A phenylalanine at the end of a glycine-rich stretch of loop marks this site on an acyl dehydratase from Actinomycetes. Our binder is a 126-residue nanobody. All structures and outcomes here are computed predictions, not measurements.

The target: MAHRSPRGMYFEDFEVGWQLDSATRPLTGEVLREFADLTGDRNPLHSAETSGDGGFGRPIAHGVLGMALAIGLIEETGVHEGTTIAMVGLTDWRFRHPVFVGDVLSAHMTVVAKRVSTTDPARGVLTRRLELRNHARVVVQDGTTVLLVRRRPSSGRWPWTRGRPLTADLGPTDAEQPAGQHARPQRPEVP

The starting nanobody: QVQLVESGGGSVQAGGSLRLSCAASGNISSVYAFGWFRQAPGKEREGVAALFTEDGYTYYADSVKGRFTVSLDNAKNTVYLQMNSLKPEDTALYYCAAMRSSSWFLNFGVGAFDYWGQGTQVTVSA

Predicted starting complex, target first:
């Protein structure tokens, strides 16, 4: 069953309620070892080689590795290829069940909200609910991510229908948006 | 505080079945997961099966998958371990355990379980 998704979707291409399934990915001991080396979190719970798990005979993934895998599985679908500006928020991430080496993982995305950015109308704000699922279709982690996504540029060949055509590839720019905000703001910069 | 009392252990010949029970009392609403662990003589305590209370999801050690079934009767606050096709290697002291916190994402072994029963012996003869 082929899971082909649109690639490089702009803000306008998403609708609230739209859903997407990723491909699957088996979780290996090598992945856990690499994540431990990368982050420095070498807690023995995450390695069968260091033993001491005292548990069910297989290491468990770092909780945050599951979160990173969910995001990565969705990125691999290509739906945000070239159109993601930034992830600007992650909220209410829950660790519902342990994720064991040998589990086969996939991610599910639902678009739960969208709005045009108030600071730069060339950008959209996309709110996504992500679920990390195992091979039994059990949701083992879930949470909400907020992306800043490019809006569809104006067509470059339309100049004659509306006079001067200058905005086909306009990127956001705004020396004003980030003004006065870097040096130790007293209040949160974000809503 | 949660109290756990196991029962149902005994002796059986290989190929037989036993059902263990774990009566739970106290602040049961705070329990995130129940687990069954076992300890054979000279060995470390190891996980056998677990049941997550919110959604009923179950997990089994590879050595018992397909032979053992964990379940929960919410009306009686009792966790069961149905053990079928028993082998001499299953001989051990079996413990019921409860986990009150979702911090298990850092540890899902003996150290993650906060409350323990006294254990019930299972002996499987060849």
């Amino acid at each position: 069953m082929a899971h082909r998704s649109p690639r490089g979707m702009y803000f306008e291409d998403f609708e609230v309620g739209w859903q997407l399934d990723s491909a699957t990915r088996p979780l290996t001991g090598e992945v856990l070892r690499e994540f431990a080396d990368l982050t420095g979190d070498r807690n023995p719970l995450h390695s069968a080689e260091t033993s001491g798990d005292g548990g069910f005979g297989r290491p468990i993934a770092h909780g945050v590795l599951g979160m990173a895998l969910a995001i990565g599985l969705i990125e691999e679908t290509g739906v945000h290829e070239g159109t993601t500006i930034a992830m600007v928020g992650l909220t209410d991430w829950r660790f519902r069940h342990p994720v064991f080496v040998g589990d086969v993982l996939s991610a599910h995305m639902t678009v739960v909200a969208k709005r045009v950015s108030t600071t730069d109308p060339a950008r959209g704000v996309l709110t996504r609910r992500l679920e990390l699922r195992n091979h039994a279709r059990v949701v083992v982690q879930d949470g909400t991510t907020v992306l800043l996504v490019r809006r569809r540029p104006s067509s470059g060949r339309w100049p004659w229908t509306r006079g001067r055509p200058l905005t086909a590839d306009l990127g956001p720019t705004d020396a004003e948006q980030p003004a006065g905000q870097h040096a130790r703001p007293q209040r949160p910069e974000v809503p | 505080q949660v109290q756990l009392v196991e029962s149902g252990g005994g002796s059986v010949q290989a190929g037989g079945s036993l059902r263990l029970s774990c009566a739970a009392s106290g602040n049961i609403s705070s329990v995130y997961a129940f687990g069954w662990f076992r300890q054979a003589p000279g060995k470390e305590r190891e996980g056998v099966a677990a049941l997550f209370t919110e959604d009923g999801y179950t997990y089994y050690a590879d050595s018992v998958k397909g032979r053992f079934t964990v379940s929960l009767d919410n009306a009686k606050n009792t966790v069961y371990l149905q053990m079928n096709s028993l082998k001499p290697e299953d001989t051990a002291l079996y413990y019921c355990a409860a986990m009150r916190s979702s911090s298990w994402f850092l540890n899902f072994g003996v150290g993650a379980f906060d409350y323990w029963g006294q254990g019930t012996q299972v002996t499987v003869s060849a």

Numbering is sequential along each chain, not by an antibody scheme. That phenylalanine, the target's Phe56, initially meets the binder's Ala50 and Tyr59 in CDR2 and Phe108 in CDR3. Both binder loops also reach a target loop running from Phe95 to Phe100. Each variant changes the nanobody, starting from the best design so far, and is compared with that design.

## Variant 1: Trp104 and Leu106

Q: How do methionine in place of Trp104 and aspartate in place of Leu106 change binding?

A: They greatly boost predicted binding. In CDR3, Trp104 spans the target's Phe95 through Pro98, whereas methionine keeps only Phe95. Leu106 merely grazes the target, but aspartate rests against its His46 and hydrogen bonds to its Gly63 backbone. That polar anchor may explain the gain, though neither change is tested alone. Both carry forward.

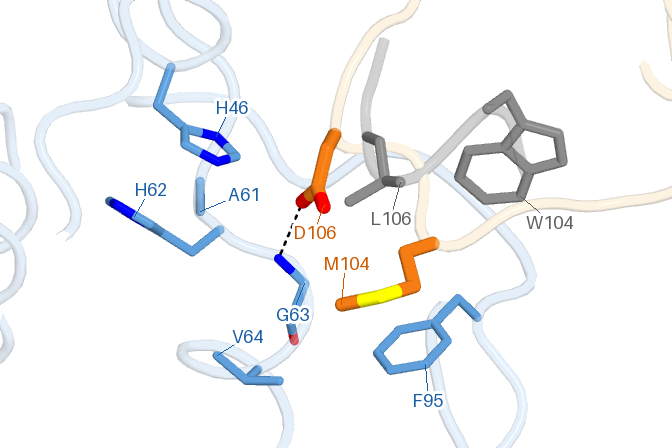
Methionine in place of Trp104 and aspartate in place of Leu106, with the old binder laid onto the new pose: old side chains gray, new ones orange, and target residues, including His46, Gly63 and Phe95, blue. Only one of the repeated predictions is pictured each time, with dashes for its possible hydrogen bonds; the discussion ignores those that don't recur across predictions.

## Variant 2: Phe52

Q: What follows from tyrosine in place of Phe52?

A: Decline, predicted to be steep. Phe52 in CDR2 lies against the target's His97 and Pro98; with tyrosine, the complex cannot be modelled reliably. Perhaps the added hydroxyl finds neither room nor a partner.

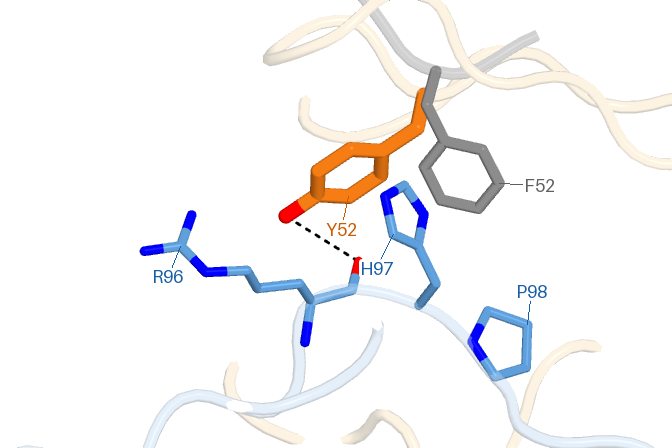
Tyrosine in place of Phe52, with target Arg96, His97 and Pro98.

## Variant 3: Phe105 and Asp106

Q: Would proline in place of Phe105 and tyrosine in place of Asp106 make a stronger or weaker candidate?

A: Weaker, the prediction suggests. Phe105 by now covers the target's Phe95 through Pro98, while proline reaches only Phe95. Tyrosine gives up aspartate's hold on target His46 and Gly63. Either loss could matter.

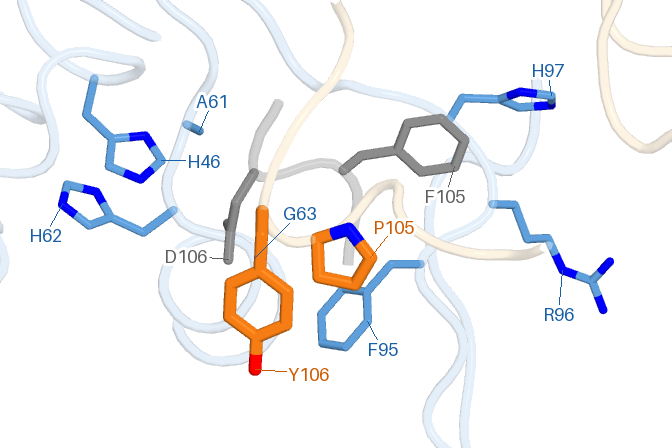
Proline in place of Phe105 and tyrosine in place of Asp106, with target His46, Gly63 and Phe95.

## Variant 4: Phe108 and Gly111

Q: Do proline in place of Phe108 and glutamine in place of Gly111 make a better or worse binder?

A: A worse binder, as modelled. Proline keeps the target's Phe56 and Pro98 but trades Phe100 for Ile60. Position 111 has no lasting contact either way. The binder's Asp106 also leaves target His46, hinting that CDR3 shifts.

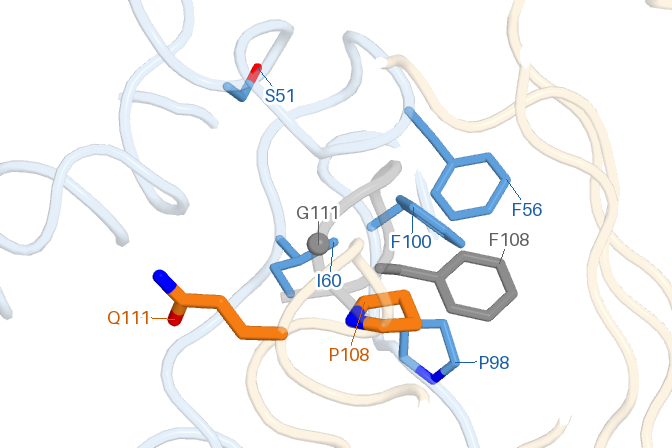
Proline in place of Phe108 and glutamine in place of Gly111, with target Phe56, Ile60, Pro98 and Phe100.

## Variant 5: Tyr59

Q: What does leucine in place of Tyr59 do to binding?

A: It strengthens predicted binding. Tyrosine meets the target's His97, Pro98 and Phe100; leucine meets Phe56 and Pro98. Hydrogen bonds also form from binder Tyr57 to target Asn134 and from binder Asn107 to target Asp53. A smaller hydrophobic side chain may let the surfaces settle together. Leucine carries forward.

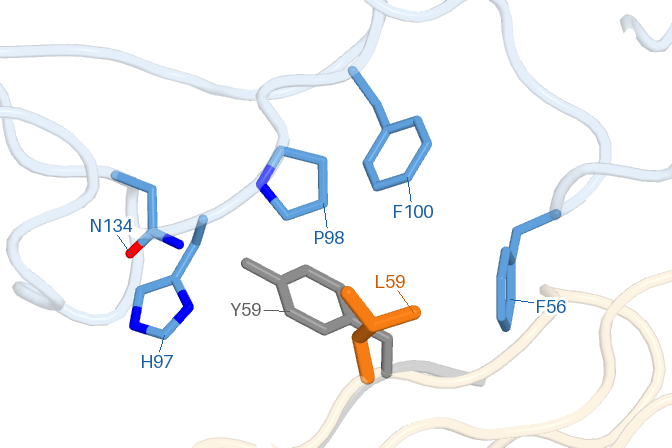
Leucine in place of Tyr59, with target Phe56, Pro98 and Phe100.

## Variant 6: Ala50 and Asp106

Q: Gain, loss or no change from glycine in place of Ala50 and leucine in place of Asp106?

A: A large predicted loss. Without its methyl group, position 50 hardly reaches the target's Phe56. Leucine's side chain cannot hydrogen bond, and it leaves target His46 and Gly63 for Phe95 through Pro98, suggesting a rearranged interface.

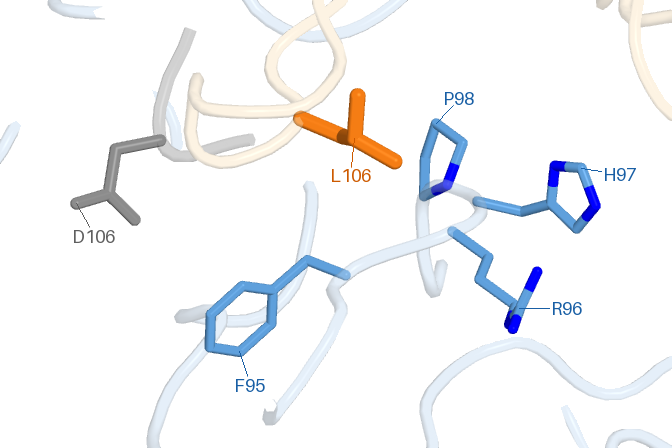
Leucine in place of Asp106, the old binder laid onto the new pose, with target Phe95 through Pro98.

## Variant 7: Glu54 and Met104

Q: Briefly, how do tryptophan in place of Glu54 and valine in place of Met104 change binding?

A: They severely erode predicted binding. Glu54 in CDR2 only brushes the target's Arg96, while Met104 contacts its Gly63 and Phe95. Valine may be too short or tryptophan too bulky, but no dependable structure emerges to tell us.

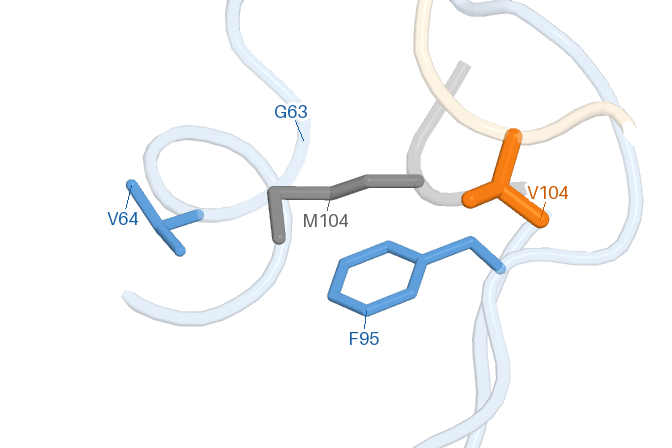
Valine in place of Met104, laid onto the earlier pose, with target Gly63, Val64 and Phe95.

## Variant 8: Glu54 and Asp106

Q: What verdict describes the effect of aspartate in place of Glu54 and tyrosine in place of Asp106?

A: Decline, and a large one by prediction. Position 54 stays marginal. Tyrosine only skims the target's His46 and Gly63 and loses the backbone hydrogen bond, so a bulky ring seems a poor substitute for the small carboxylate.

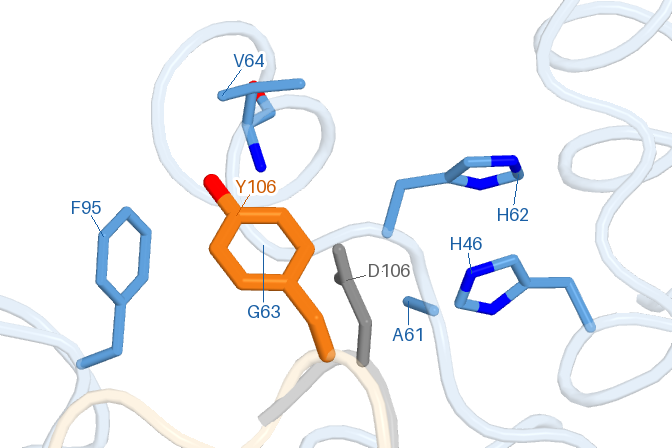
Tyrosine in place of Asp106, with target His46, His62 and Gly63.

## Variant 9: Val110

Q: Would alanine in place of Val110 give a stronger or weaker candidate?

A: Neither; it is modelled as about equivalent. Both residues bond backbone to backbone with the target's Asp53, and alanine exchanges packing against target Gly54 for another such bond. This part of CDR3 appears to work largely through its main chain. Valine stays.

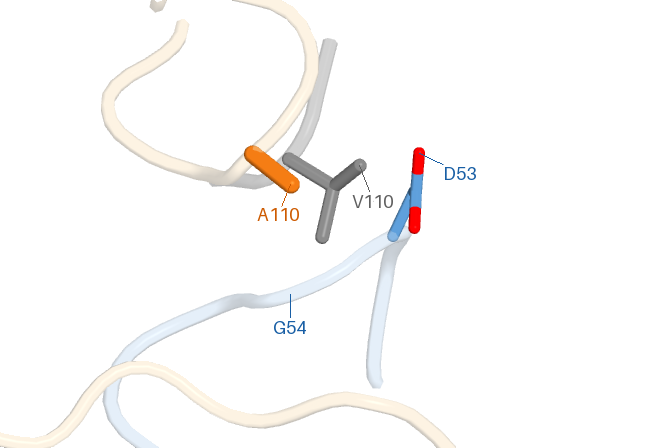
Alanine in place of Val110, with target Asp53 and Gly54.

## Variant 10: Asp55 and Phe108

Q: Is the binder better or worse with leucine in place of both Asp55 and Phe108?

A: Far worse, by prediction. Asp55 in CDR2 hydrogen bonds to the target's His97, and Phe108 presses against its Phe56 and Pro98. Leucine offers neither carboxylate nor ring, which may be why the variant finds no convincing placement.

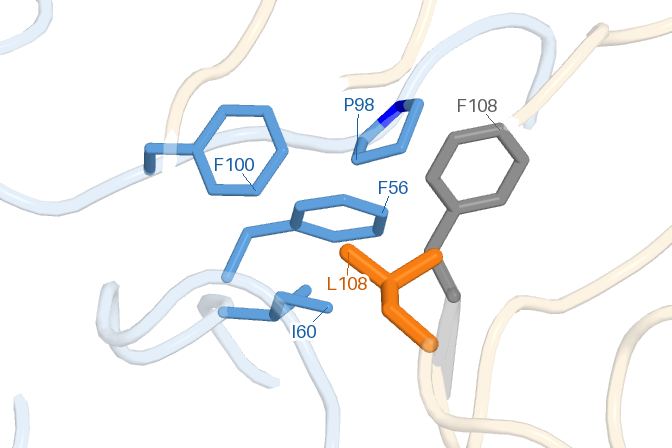
Leucine in place of Phe108, with target Phe56, Ile60, Pro98 and Phe100.

## Variant 11: Ser102 and Phe105

Q: What do isoleucine in place of Ser102 and valine in place of Phe105 do to binding?

A: They weaken predicted binding. Position 102 loses its faint contact with the target's Phe95. Valine keeps target Phe95, His97 and Pro98 but misses Arg96, plausibly because it lacks the ring's reach.

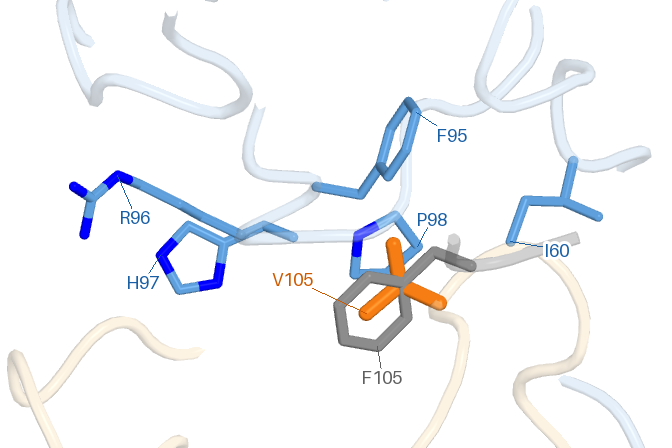
Valine in place of Phe105, with target Phe95 through Pro98.

## Variant 12: Tyr57 and Leu59

Q: Gain, loss or no change from tryptophan in place of Tyr57 and phenylalanine in place of Leu59?

A: A predicted loss. Tryptophan still meets the target's His97 and Val138 but drops the hydrogen bond to Asn134. Phenylalanine keeps target Phe56 and trades Pro98 for Arg58 and Phe100. The missing bond or the extra bulk in CDR2 could be responsible.

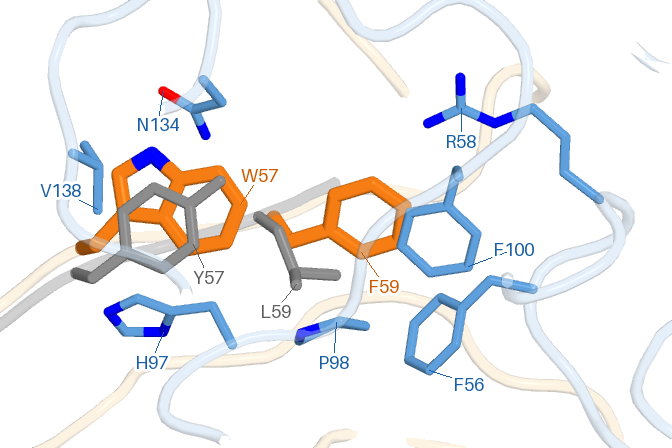
Tryptophan in place of Tyr57 and phenylalanine in place of Leu59, with target Phe56, His97 and Asn134.

## Variant 13: Leu59 and Phe105

Q: In short, how do methionine in place of Leu59 and isoleucine in place of Phe105 change binding?

A: They erode modelled binding. Methionine adds the target's Phe100 to leucine's contacts, but isoleucine, like valine before it, misses target Arg96. The binder's Asn107 and Val110 also lose their bonds to target Asp53. Hydrophobicity alone may not suffice at 105.

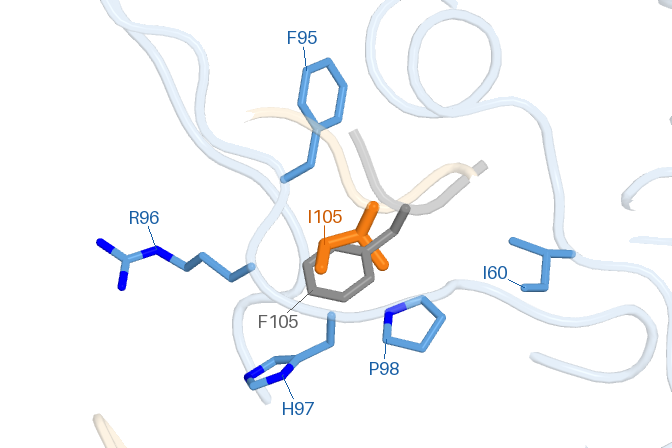
Isoleucine in place of Phe105, with target Phe95 through Pro98.

## Variant 14: Ala50 and Phe105

Q: What comes of proline in place of Ala50 and threonine in place of Phe105?

A: Decline, computed to be large. Proline retains the target's Phe56, but small, polar threonine keeps only a glancing contact with target Phe95. Binder Asp106 leaves target His46 and binder Phe108 leaves target Phe56, so the disturbance seems to spread along CDR3.

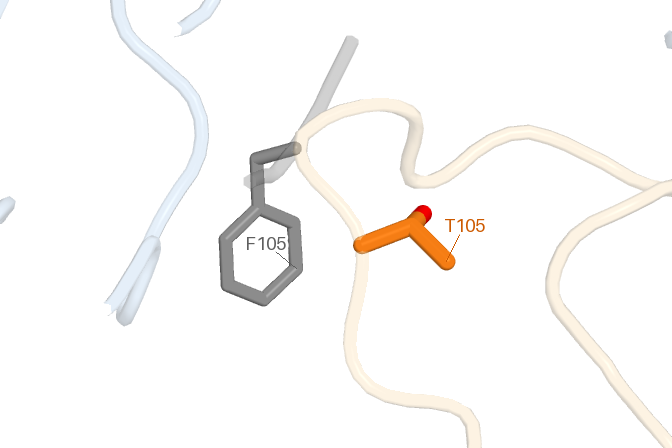
Threonine in place of Phe105, the old binder laid onto the new pose, with no target residue near enough to draw.

## Variant 15: Gly109 and Val110

Q: Is the candidate stronger or weaker with histidine in place of Gly109 and asparagine in place of Val110?

A: Weaker, we expect. Glycine lightly borders the target's Asp53 through Gly55, whereas histidine meets its Leu45. The backbone bond from position 110 slips from target Asp53 to Gly54. Added bulk may misalign the two loops.

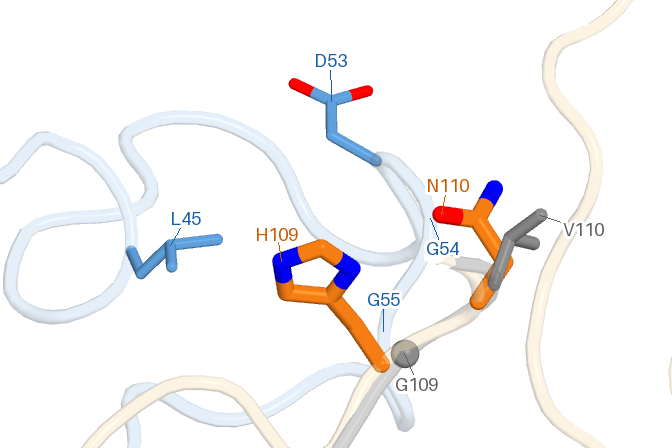
Histidine in place of Gly109 and asparagine in place of Val110, with target Leu45, Asp53 and Gly54.

## Variant 16: Ala50 and Phe105

Q: Would you judge the binder better or worse with methionine in place of Ala50 and tyrosine in place of Phe105?

A: Worse, as predicted. Methionine still contacts the target's Phe56, but tyrosine loses target Arg96 through Pro98 and scarcely reaches Phe95. Either its hydroxyl or the bulk at 50 might displace CDR3.

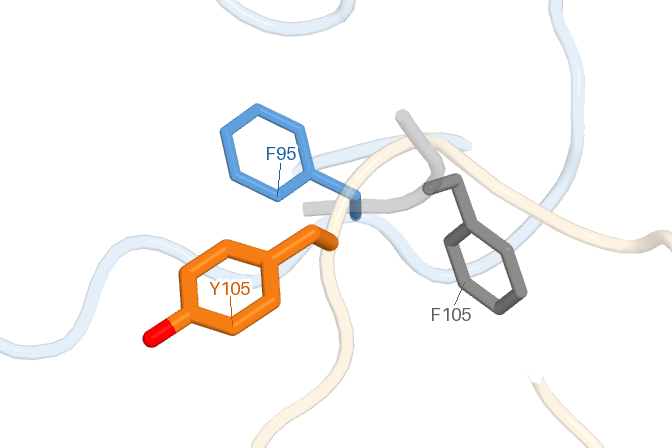
Tyrosine in place of Phe105, the old binder laid onto the new pose, with target Phe95.

## Variant 17: Phe52 and Phe105

Q: What do isoleucine in place of Phe52 and aspartate in place of Phe105 do to binding?

A: They sharply weaken predicted binding. Both original rings lean on the target's His97 and Pro98, and no trustworthy arrangement is found without them. Removing that cover while introducing a charge is probably costly.

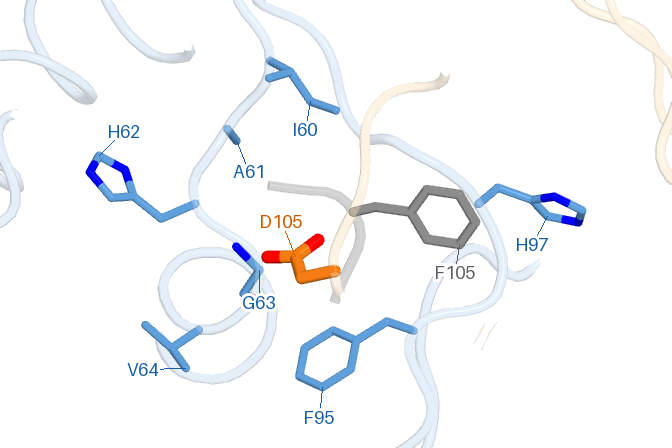
Aspartate in place of Phe105, laid onto the earlier pose, with target Ile60 through Val64, Phe95 and His97.

## Variant 18: Leu59 and Met99

Q: Gain, loss or no change from valine in place of Leu59 and leucine in place of Met99?

A: A predicted gain. Valine keeps the target's Phe56 and trades Pro98 for Phe100, while position 99 in CDR3 has no consistent contact before or after. The binder's framework Asp62 gains a salt bridge to target Arg58. That may help, though it also forms in variants 6 and 8 without rescuing them. Both changes carry forward, their shares unresolved.

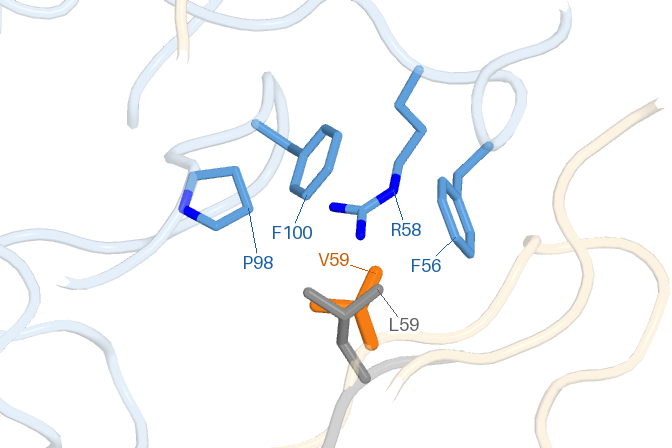
Valine in place of Leu59, with target Phe56, Arg58, Pro98 and Phe100.

## What this target wants

Variant 18 is the best design overall, with a confidently modelled interface and far better predicted binding than the start. It carries Val59, Leu99, Met104 and Asp106.

Its sequence: QVQLVESGGGSVQAGGSLRLSCAASGNISSVYAFGWFRQAPGKEREGVAALFTEDGYTVYADSVKGRFTVSLDNAKNTVYLQMNSLKPEDTALYYCAALRSSSMFDNFGVGAFDYWGQGTQVTVSA

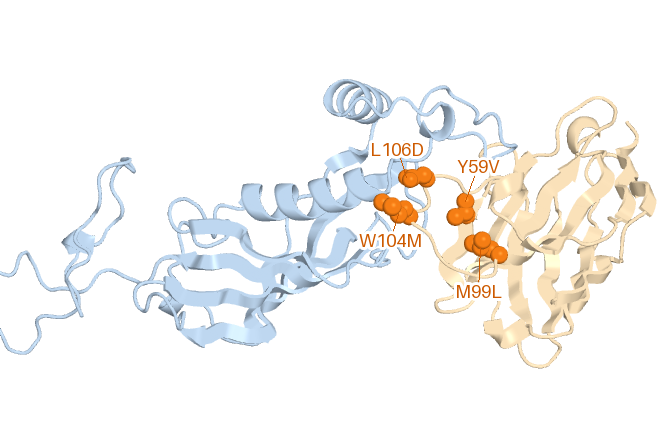
The whole final complex, target pale blue and binder pale orange, with side chains that differ from the start as orange spheres.

The predictions favor phenylalanines at binder positions 52, 105 and 108, covering the target's Phe95 through Pro98 and Phe56. Beside target Phe56, they favor alanine at 50 and a compact, branched hydrophobic residue at 59. Flexible Met104 suits the surface by target Phe95.

They also favor well-placed polar partners: binder Asp106 for the target's Gly63 backbone, binder Asp55 for its His97, and binder Tyr57 for its Asn134. Along the target's glycine-rich loop, they favor glycine at 109 and valine or alanine at 110, where the backbone does the bonding.

Most changes come in pairs, so the clearest warning is against tyrosine at 52. More tentatively, the predictions favor avoiding aromatic bulk at 59, leucine or tyrosine at 106, and the loss of either CDR3 phenylalanine at 105 or 108.